Minibinder variants against a Lactobacillales methyltransferase domain-containing protein

The binder covered an exposed β-strand edge on its target, a methyltransferase domain-containing protein from Lactobacillales, together with a neighboring helix and a loop carrying acidic residues. All structures were modeled, and the effects on binding are computed estimates that have not been tested experimentally.

Target sequence: MSYQTFAQVYDAIMDETLYDRWGQFVDKHLQNKKTNVLELACGTGALAVALSKRGYTVTGLDLSDNMLSLANERAMAEKIDLPLIQADMMELSEIGQYEAVTCFSDSLCYMPNEEAVLKVFQQVYNVLTESGTFLFDVHSTYQTDTVFPGYMFNDQSEEISFLWKSYAGEVPHSVEHDLTFFVYDEELDLYERYDETHNERTYSIEQYKDMLSKAGFSSIEVSADFGDAEVIEESPRWFFVCTK

Starting binder, 63 residues: MKRRNYLVTFLRENSKGVKYFIFINVEADEDTEDPYFKGLAKARKRLKEEIAGKLTLYSIEEV

Predicted starting complex, target first:
């Protein structure tokens, strides 16, 4: 098998059980399965399709047309009606009105600074209907400050060798992920090397709550473990439920 | 039996001049249905009427 983009490789190594867990988290907090949902940073559409199969009316949004091309292929293969929008989540003016917005898999941590995160929150607030719900997850400060610095992971299948190293970043609660992929090309009988550098930054729960309040959200709940646990000091990921 | 799958791409420019591309999958009978109108109807239903009113056809691709 030949992989043409980073997105295809990412899909091949992703733990698919996580999509079910995000789906269960959404189910806990949305009362009507016909809820109109906008999924920000939908990537290759794995979660958007999973949510659609759960009965939600999903529109996916991503900045990358390569990601959206793969998301479209996935939706077609699964016979799912999934409208897709190529847009920047910092600019959602006149893009629709939604009863819920989701932004999962630490996608907000890719924003460069607090101002960008606040801008996303303001845009989300504006596209939500009255009493609409915003659901997202982020890395905890424990994850960025303690777990990721010096983290090393590798994984290998017959077709993909994946190397991951993480380093502390230059600003508080930031990390740099260096990803290397060797992907077998059967037709050429060789491995293609892909290198990616990803920078992520998170903030304290209080900083996120301050930004969400500034954007206008009236209720902000935070949990761990996909909504199944209370936050503790070593929680790796925080899950937010915010009401307009 | 001539149903084809199309990717209908719309361009939307909002009041601030910001451009969005919107991708809609449709299945249409090759002889009796126009993928443009099916795509437009689906977009208007899904994205609400006030937003769908400024959708410009960008492309239609058989997929």
């Amino acid at each position: 098998m030949s992989y043409q983009t980073f997105a295809q490789v990412y899909d091949a190594i992703m733990d698919e059980t996580l999509y079910d867990r995000w789906g269960q988290f959404v189910d806990k907090h949305l009362q009507n399965k016909k809820t109109n949902v906008l999924e920000l940073a939908c990537g290759t559409g794995a979660l958007a399709v999973a949510l659609s199969k759960r009965g939600y009316t999903v529109t996916g949004l991503d900045l990358s047309d390569n990601m959206l091309s793969l998301a479209n292929e996935r939706a077609m293969a699964e016979k799912i009606d999934l409208p897709l929008i190529q847009a920047d989540m910092m600019e959602l003016s006149e893009i629709g009105q939604y009863e819920a917005v989701t932004c999962f898999s630490d996608s907000l941590c890719y924003m460069p600074n607090e101002e960008a995160v606040l801008k996303v929150f303001q845009q989300v607030y504006n596209v939500l209907t009255e009493s609409g719900t915003f659901l997202f997850d982020v890395h905890s400060t424990y994850q960025t400050d303690t777990v990721f610095p010096g983290y090393m992971f590798n994984d290998q299948s017959e077709e993909i060798s994946f190397l991951w190293k993480s380093y502390a970043g230059e600003v508080p609660h930031s990390v740099e992920h260096d990803l290397t992929f060797f992907v077998y090309d059967e037709e050429l009988d060789l491995y293609e090397r892909y290198d990616e550098t990803h920078n992520e930054r998170t903030y304290s729960i209080e900083q996120y709550k301050d930004m969400l309040s500034k954007a206008g959200f009236s209720s902000i709940e935070v949990s761990a473990d996909f909504g199944d646990a209370e936050v503790i000091e070593e929680s790796p990921r925080w899950f937010f439920v915010c009401t307009k | 039996m001539k149903r084809r799958n199309y990717l209908v791409t719309f361009l939307r420019e909002n009041s601030k001049g910001v451009k969005y591309f919107i991708f809609i999958n449709v299945e249409a009978d090759e002889d009796t249905e126009d993928p443009y109108f099916k795509g437009l109807a689906k977009a208007r239903k899904r994205l609400k009427e006030e937003i769908a009113g400024k959708l410009t056809l960008y492309s239609i691709e058989e997929v």

In the starting model, the binder's second strand paired with the target's edge strand through backbone hydrogen bonds, from binder Phe21 to target Gln86 and from binder Phe23 to target Leu84. Each mutant was built on the best design so far.

V63Q changed the binder's C-terminal valine, which rested against Met76 in the target helix. In silico, affinity improved over the starting design. Glutamine kept that contact and added a hydrogen bond to target Asn72, which probably explains the gain, although binder Arg12 lost a hydrogen bond to the backbone of target Glu94. V63Q was carried forward.

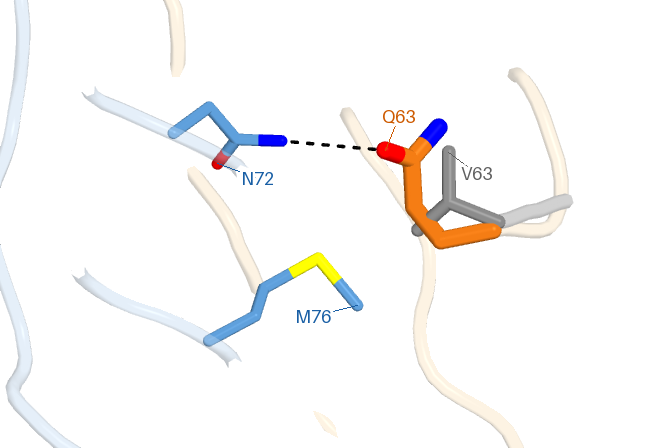
V63Q beside target Asn72 and Met76, with the old side chain in gray, the new one in orange and target residues in blue. Throughout, dashed lines are the polar contacts of just the one model drawn; the text goes by what most predictions agree on, which may be fewer bonds.

V18N replaced a second-strand valine that lay against target Glu91. The computed verdict was impaired binding, and valine stayed. Asparagine still touched Glu91, but binder Lys16 lost its salt bridge to that residue. Asparagine also suits a β-strand less well than valine does, which may have mattered more than the bridge.

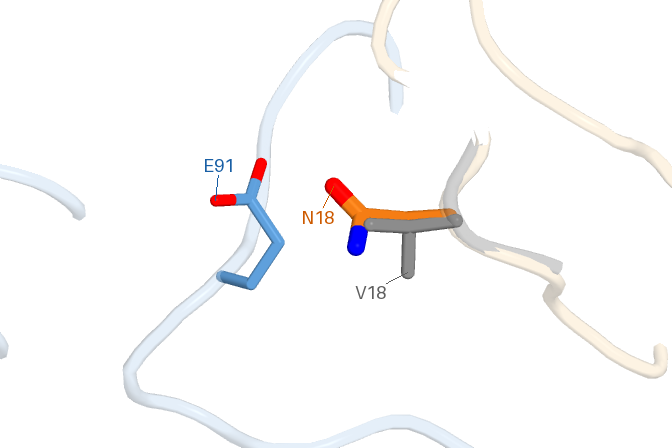
V18N beside target Glu91.

L47I altered a binder loop leucine that only grazed target Ile85, Ile95, Gly96 and Tyr98. It was predicted to leave binding about the same and was not kept. Isoleucine settled against target Ile95, apparently too modest a rearrangement of nonpolar surface to matter.

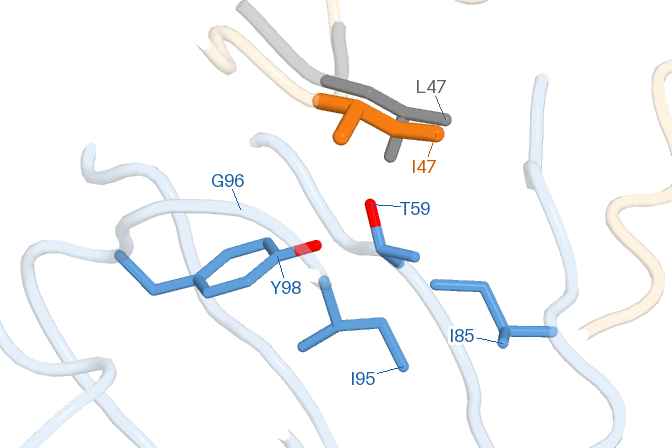
L47I with target Thr59, Ile85, Ile95, Gly96 and Tyr98.

K16I+Y20F+I24T changed three binder residues. Lys16 formed a salt bridge with target Glu91, and Ile24 touched target Pro83. Tyr20 lay on target Ile85, Ala87 and Ile95 and hydrogen-bonded to the backbone of Glu91 and Ser93. Modeled affinity fell far below that of the best design so far, and the mutant was dropped. The salt bridge, the tyrosine's hydrogen bonds and the position 24 contact all disappeared, while Phe20 kept the ring's nonpolar contacts. These losses may have added up, but their shares could not be separated.

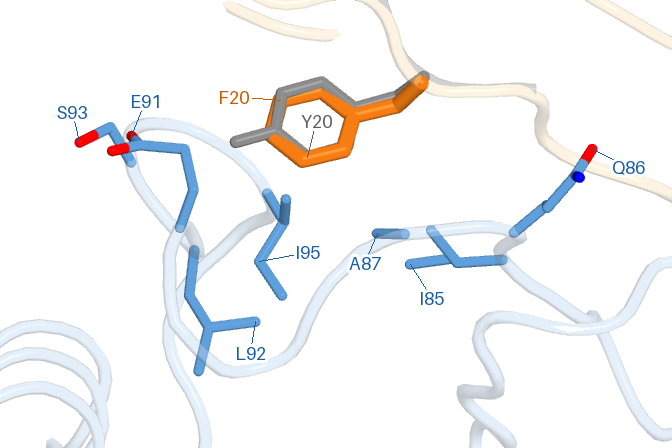
Y20F with target Ile85, Gln86, Ala87, Glu91, Leu92, Ser93 and Ile95.

R12Y replaced a first-strand arginine that formed a salt bridge with target Glu94. The prediction was improved binding, and the mutation was kept. Tyrosine lay against Glu94 and hydrogen-bonded to its backbone, while binder Asn14 gained a hydrogen bond to target Ser93. A closer fit to this loop may have outweighed the loss of the salt bridges from both Arg12 and Lys16 of the binder.

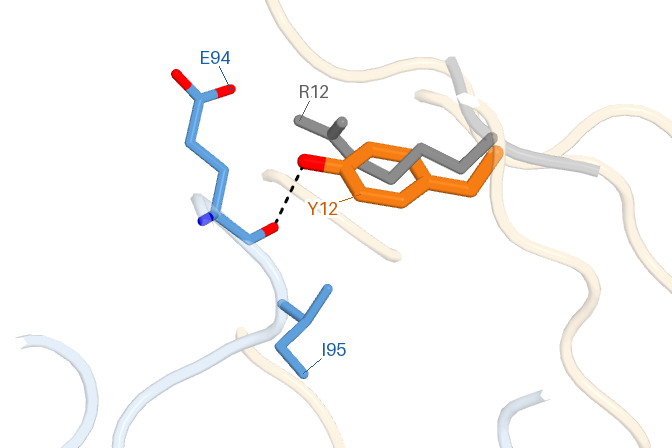
R12Y beside target Glu94 and Ile95.

K48P put proline in place of a binder loop lysine that touched target Gln97. Against the best design so far, it was predicted to leave binding essentially unchanged, so lysine stayed. Proline touched target Gly96 instead, seemingly an even trade.

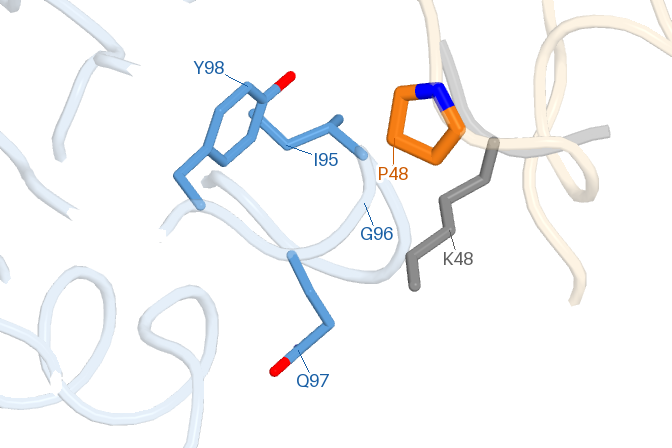
K48P with target Ile95, Gly96, Gln97 and Tyr98.

F23Y added a hydroxyl to the second-strand ring that sat against target Leu68, Leu84 and Gln86. In silico, affinity was on par with the best design so far, and the mutation was not adopted. Tyrosine preserved those contacts and the strand pairing, and added a hydrogen bond to Gln86. That bond may have done little more than replace bonds to water.

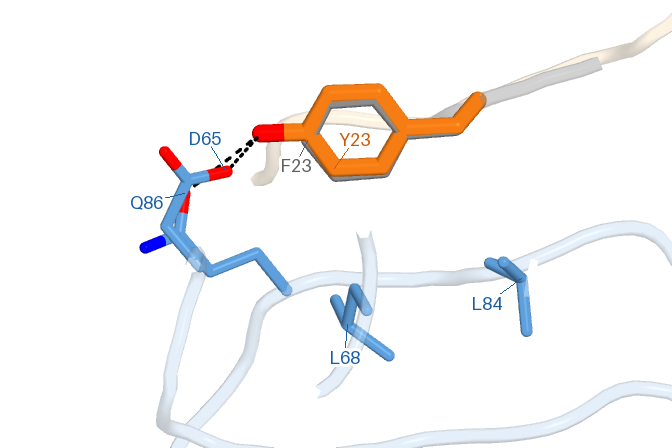
F23Y with target Asp65, Leu68, Leu84 and Gln86.

K42E reversed the charge of a lysine in the binder's first helix that formed a salt bridge with target Asp81. The computed verdict was no real change, and lysine was retained. Glutamate put a like charge near Asp81, and binder Arg46 also lost its bridge to that residue. The contacts did not explain this tolerance, though salt bridges exposed to water often contribute little.

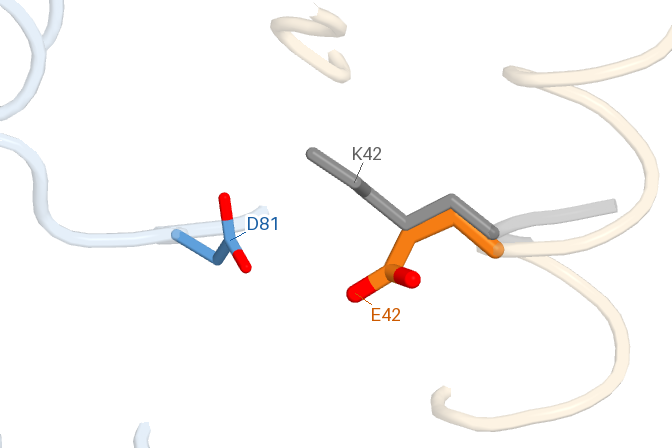
K42E beside target Asp81.

K45E reversed another charge on the same helix, at a lysine with no lasting target contact. Binding was predicted to stay about the same, and the mutation was set aside. Glutamate did not engage the target either, which probably accounts for the result.

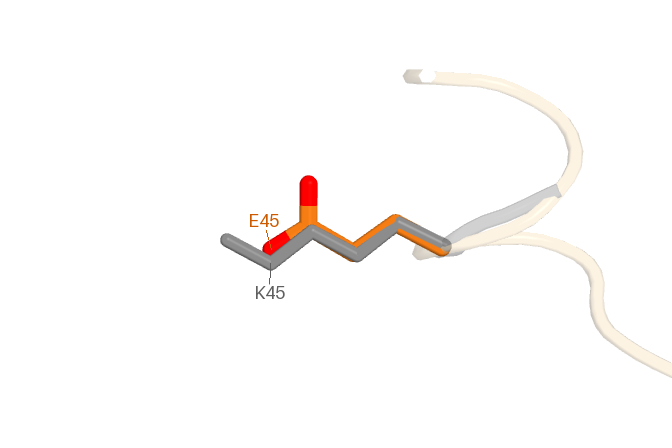
K45E, with no target residue near enough to be drawn.

Y20F+F21R+F23Y changed the aromatic residues of the binder's second strand. Tyr20 reached target Ile85, Ala87, Ile95 and the backbone of Glu91 and Ser93. Phe21 paired with target Gln86, and Phe23 lay on target Leu68, Leu84 and Gln86. Modeled affinity roughly matched the best design so far, and the set was not kept. Phe20 lost the hydroxyl's hydrogen bonds, while target Asp65 gained a salt bridge from Arg21 and a hydrogen bond from Tyr23. The strand pairing held. Either these gains offset the loss, or the hydroxyl at position 20 mattered little.

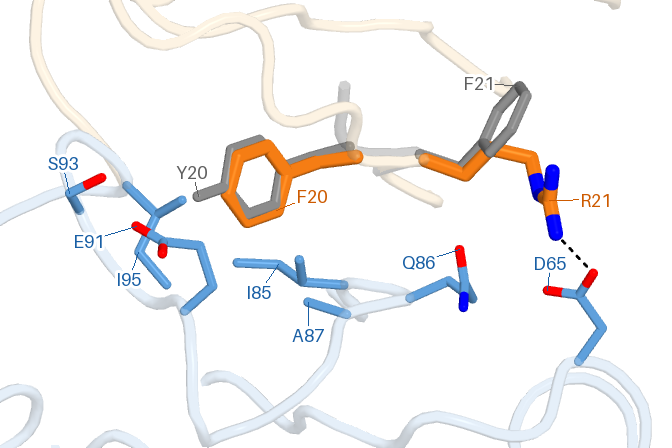
Y20F and F21R with target Asp65, Ile85, Gln86, Ala87, Glu91, Ser93 and Ile95.

K48L substituted leucine for the binder loop lysine beside target Gln97. The prediction was no appreciable change in binding, and lysine again stayed. Leucine touched both Gly96 and Gln97, and binder Tyr20 gained contacts with target Glu91 and Ser93. Together with K48P, this suggested a tolerant position.

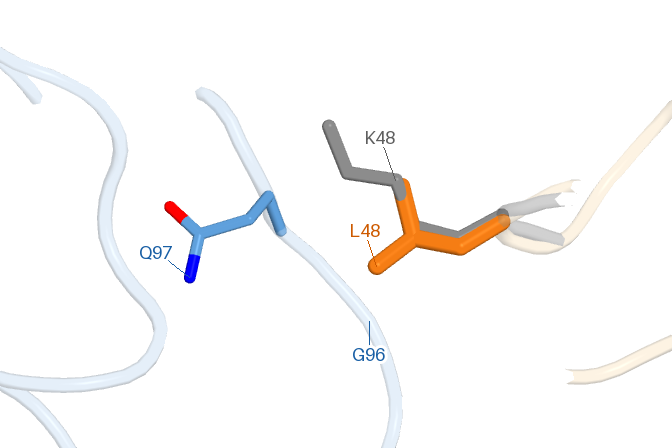
K48L beside target Gly96 and Gln97.

N14K replaced a first-strand asparagine that hydrogen-bonded to the backbone and side chain of target Ser93 and leaned on Glu94. It was predicted to make a far poorer binder and was discarded. The model could not place the mutant reliably, so no new contacts could be read. A long, charged side chain may not fit where the short amide did, even beside an acidic loop.

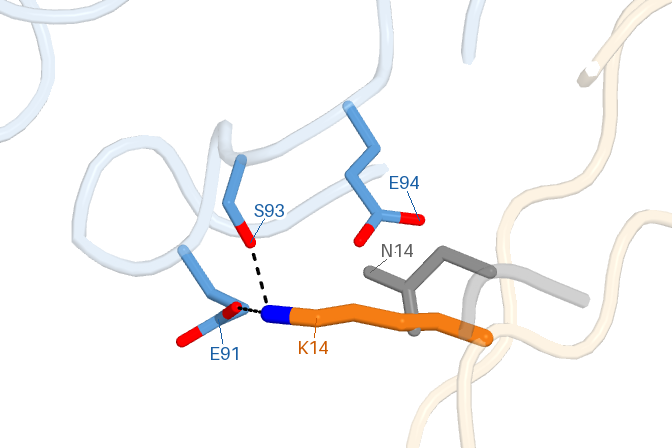
N14K with target Glu91, Ser93 and Glu94.

R3L+Y12R+K48P changed binder Arg3, which had no stable target contact, Tyr12, which lay on target Glu94 and bonded to its backbone, and Lys48, which touched target Gln97. In silico, affinity improved over the best design so far, and all three mutations were carried forward. Leu3 stayed off the interface, Arg12 restored the bridge to Glu94, and Pro48 met target Gly96 and Tyr98. Elsewhere, binder Lys16 regained its bridge to target Glu91, and binder Leu47 and Glu50 reached target Thr59 and Glu94, respectively, while binder Tyr20 left target Ile85. K48P alone had been neutral and tyrosine had earlier outperformed arginine, so the gain may reflect the combination or an indirect effect of Leu3, which was never tested alone.

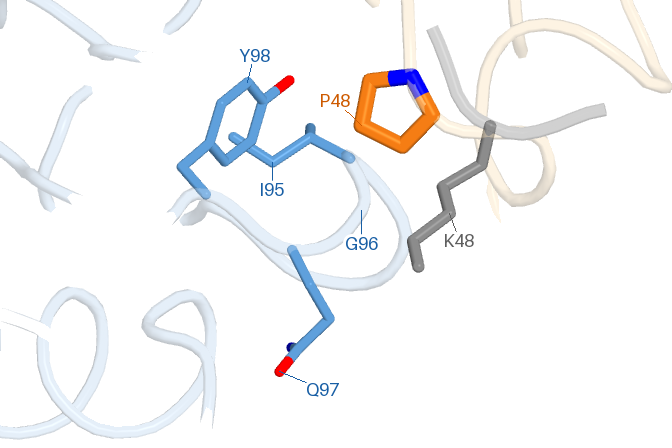
K48P, within R3L+Y12R+K48P, with target Ile95, Gly96, Gln97 and Tyr98.

F23I+L47H+P48W altered binder Phe23, which lay on target Leu68, Leu84 and Gln86, Leu47, which touched target Thr59, and Pro48, which met target Gly96 and Tyr98. The computed verdict was severely impaired binding, and the mutant was dropped. Ile23 kept only its contacts with Leu84, and His47 had no stable partner. Trp48 spread over target Thr59, Pro83 and Ile85 and hydrogen-bonded to Tyr98 and the Ile95 backbone. Meanwhile, binder Ile24 lost target Pro83, and binder Tyr20 shifted its bonding from the backbone of target Glu91 and Ser93 to that of Glu94. The bulky tryptophan may have displaced its neighbors, but losing the ring at position 23 or the leucine at 47 could also be responsible.

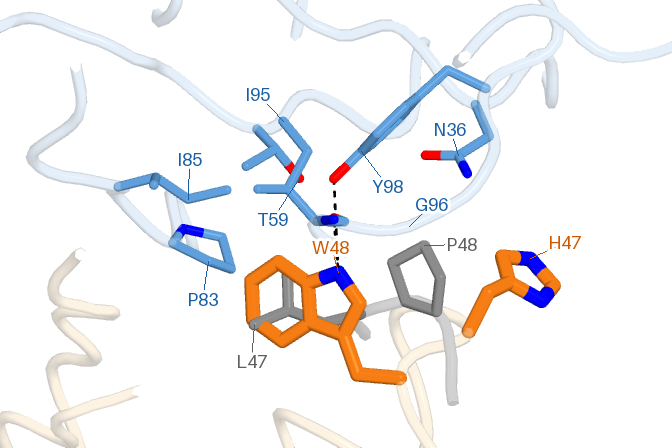
P48W and L47H with target Asn36, Thr59, Pro83, Ile85, Ile95, Gly96 and Tyr98.

E50S shortened a glutamate in the binder's second helix that lay against target Glu94 and Gly96 and hydrogen-bonded to the Gly96 backbone. It was predicted to make a poorer binder, so glutamate stayed. Serine kept the hydrogen bond but lost the packing, and binder Leu47 left target Thr59. The longer side chain's reach probably mattered, and new contacts from binder Tyr20 and Ile22 to target Ile85 apparently did not compensate.

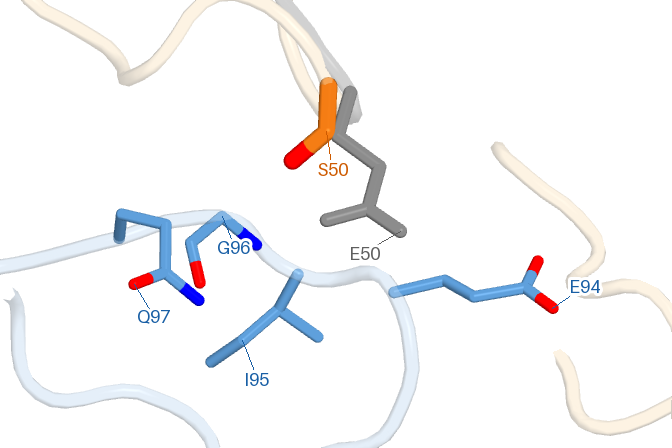
E50S with target Glu94, Ile95, Gly96 and Gln97.

The best design overall differed from the start by R3L+K48P+V63Q, with position 12 back at arginine. It was predicted to bind far better than the start, through a confidently modeled interface.

Final binder: MKLRNYLVTFLRENSKGVKYFIFINVEADEDTEDPYFKGLAKARKRLPEEIAGKLTLYSIEEQ

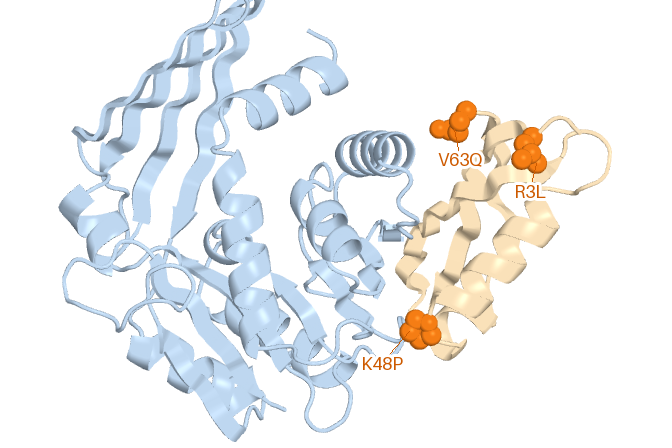
The final complex, with the target in pale blue, the binder in pale orange and side chains that differ from the start as orange spheres.

Overall, the predictions favored a binder strand that paired with target Gln86 and Leu84 through positions 21 and 23. Aromatic rings suited position 20, over target Ala87 and Ile95, and position 23, over target Leu68 and Leu84, with β-branched, nonpolar Val18 and Ile24 on either side. Along the target's acidic loop, the models favored a short amide at binder position 14, glutamate over serine at 50, and arginine or tyrosine at 12, depending on the surrounding sequence. At the target helix, they favored glutamine at binder position 63, reaching both Asn72 and Met76.

Binder positions 42 and 45 tolerated charge reversal, and 48 accepted lysine, leucine or proline. The predictions argued against lysine at 14 and asparagine at 18, and against combinations that removed the Ile24 contact with target Pro83 along with Tyr20's hydrogen bonds to target Glu91 and Ser93, even when new contacts formed elsewhere.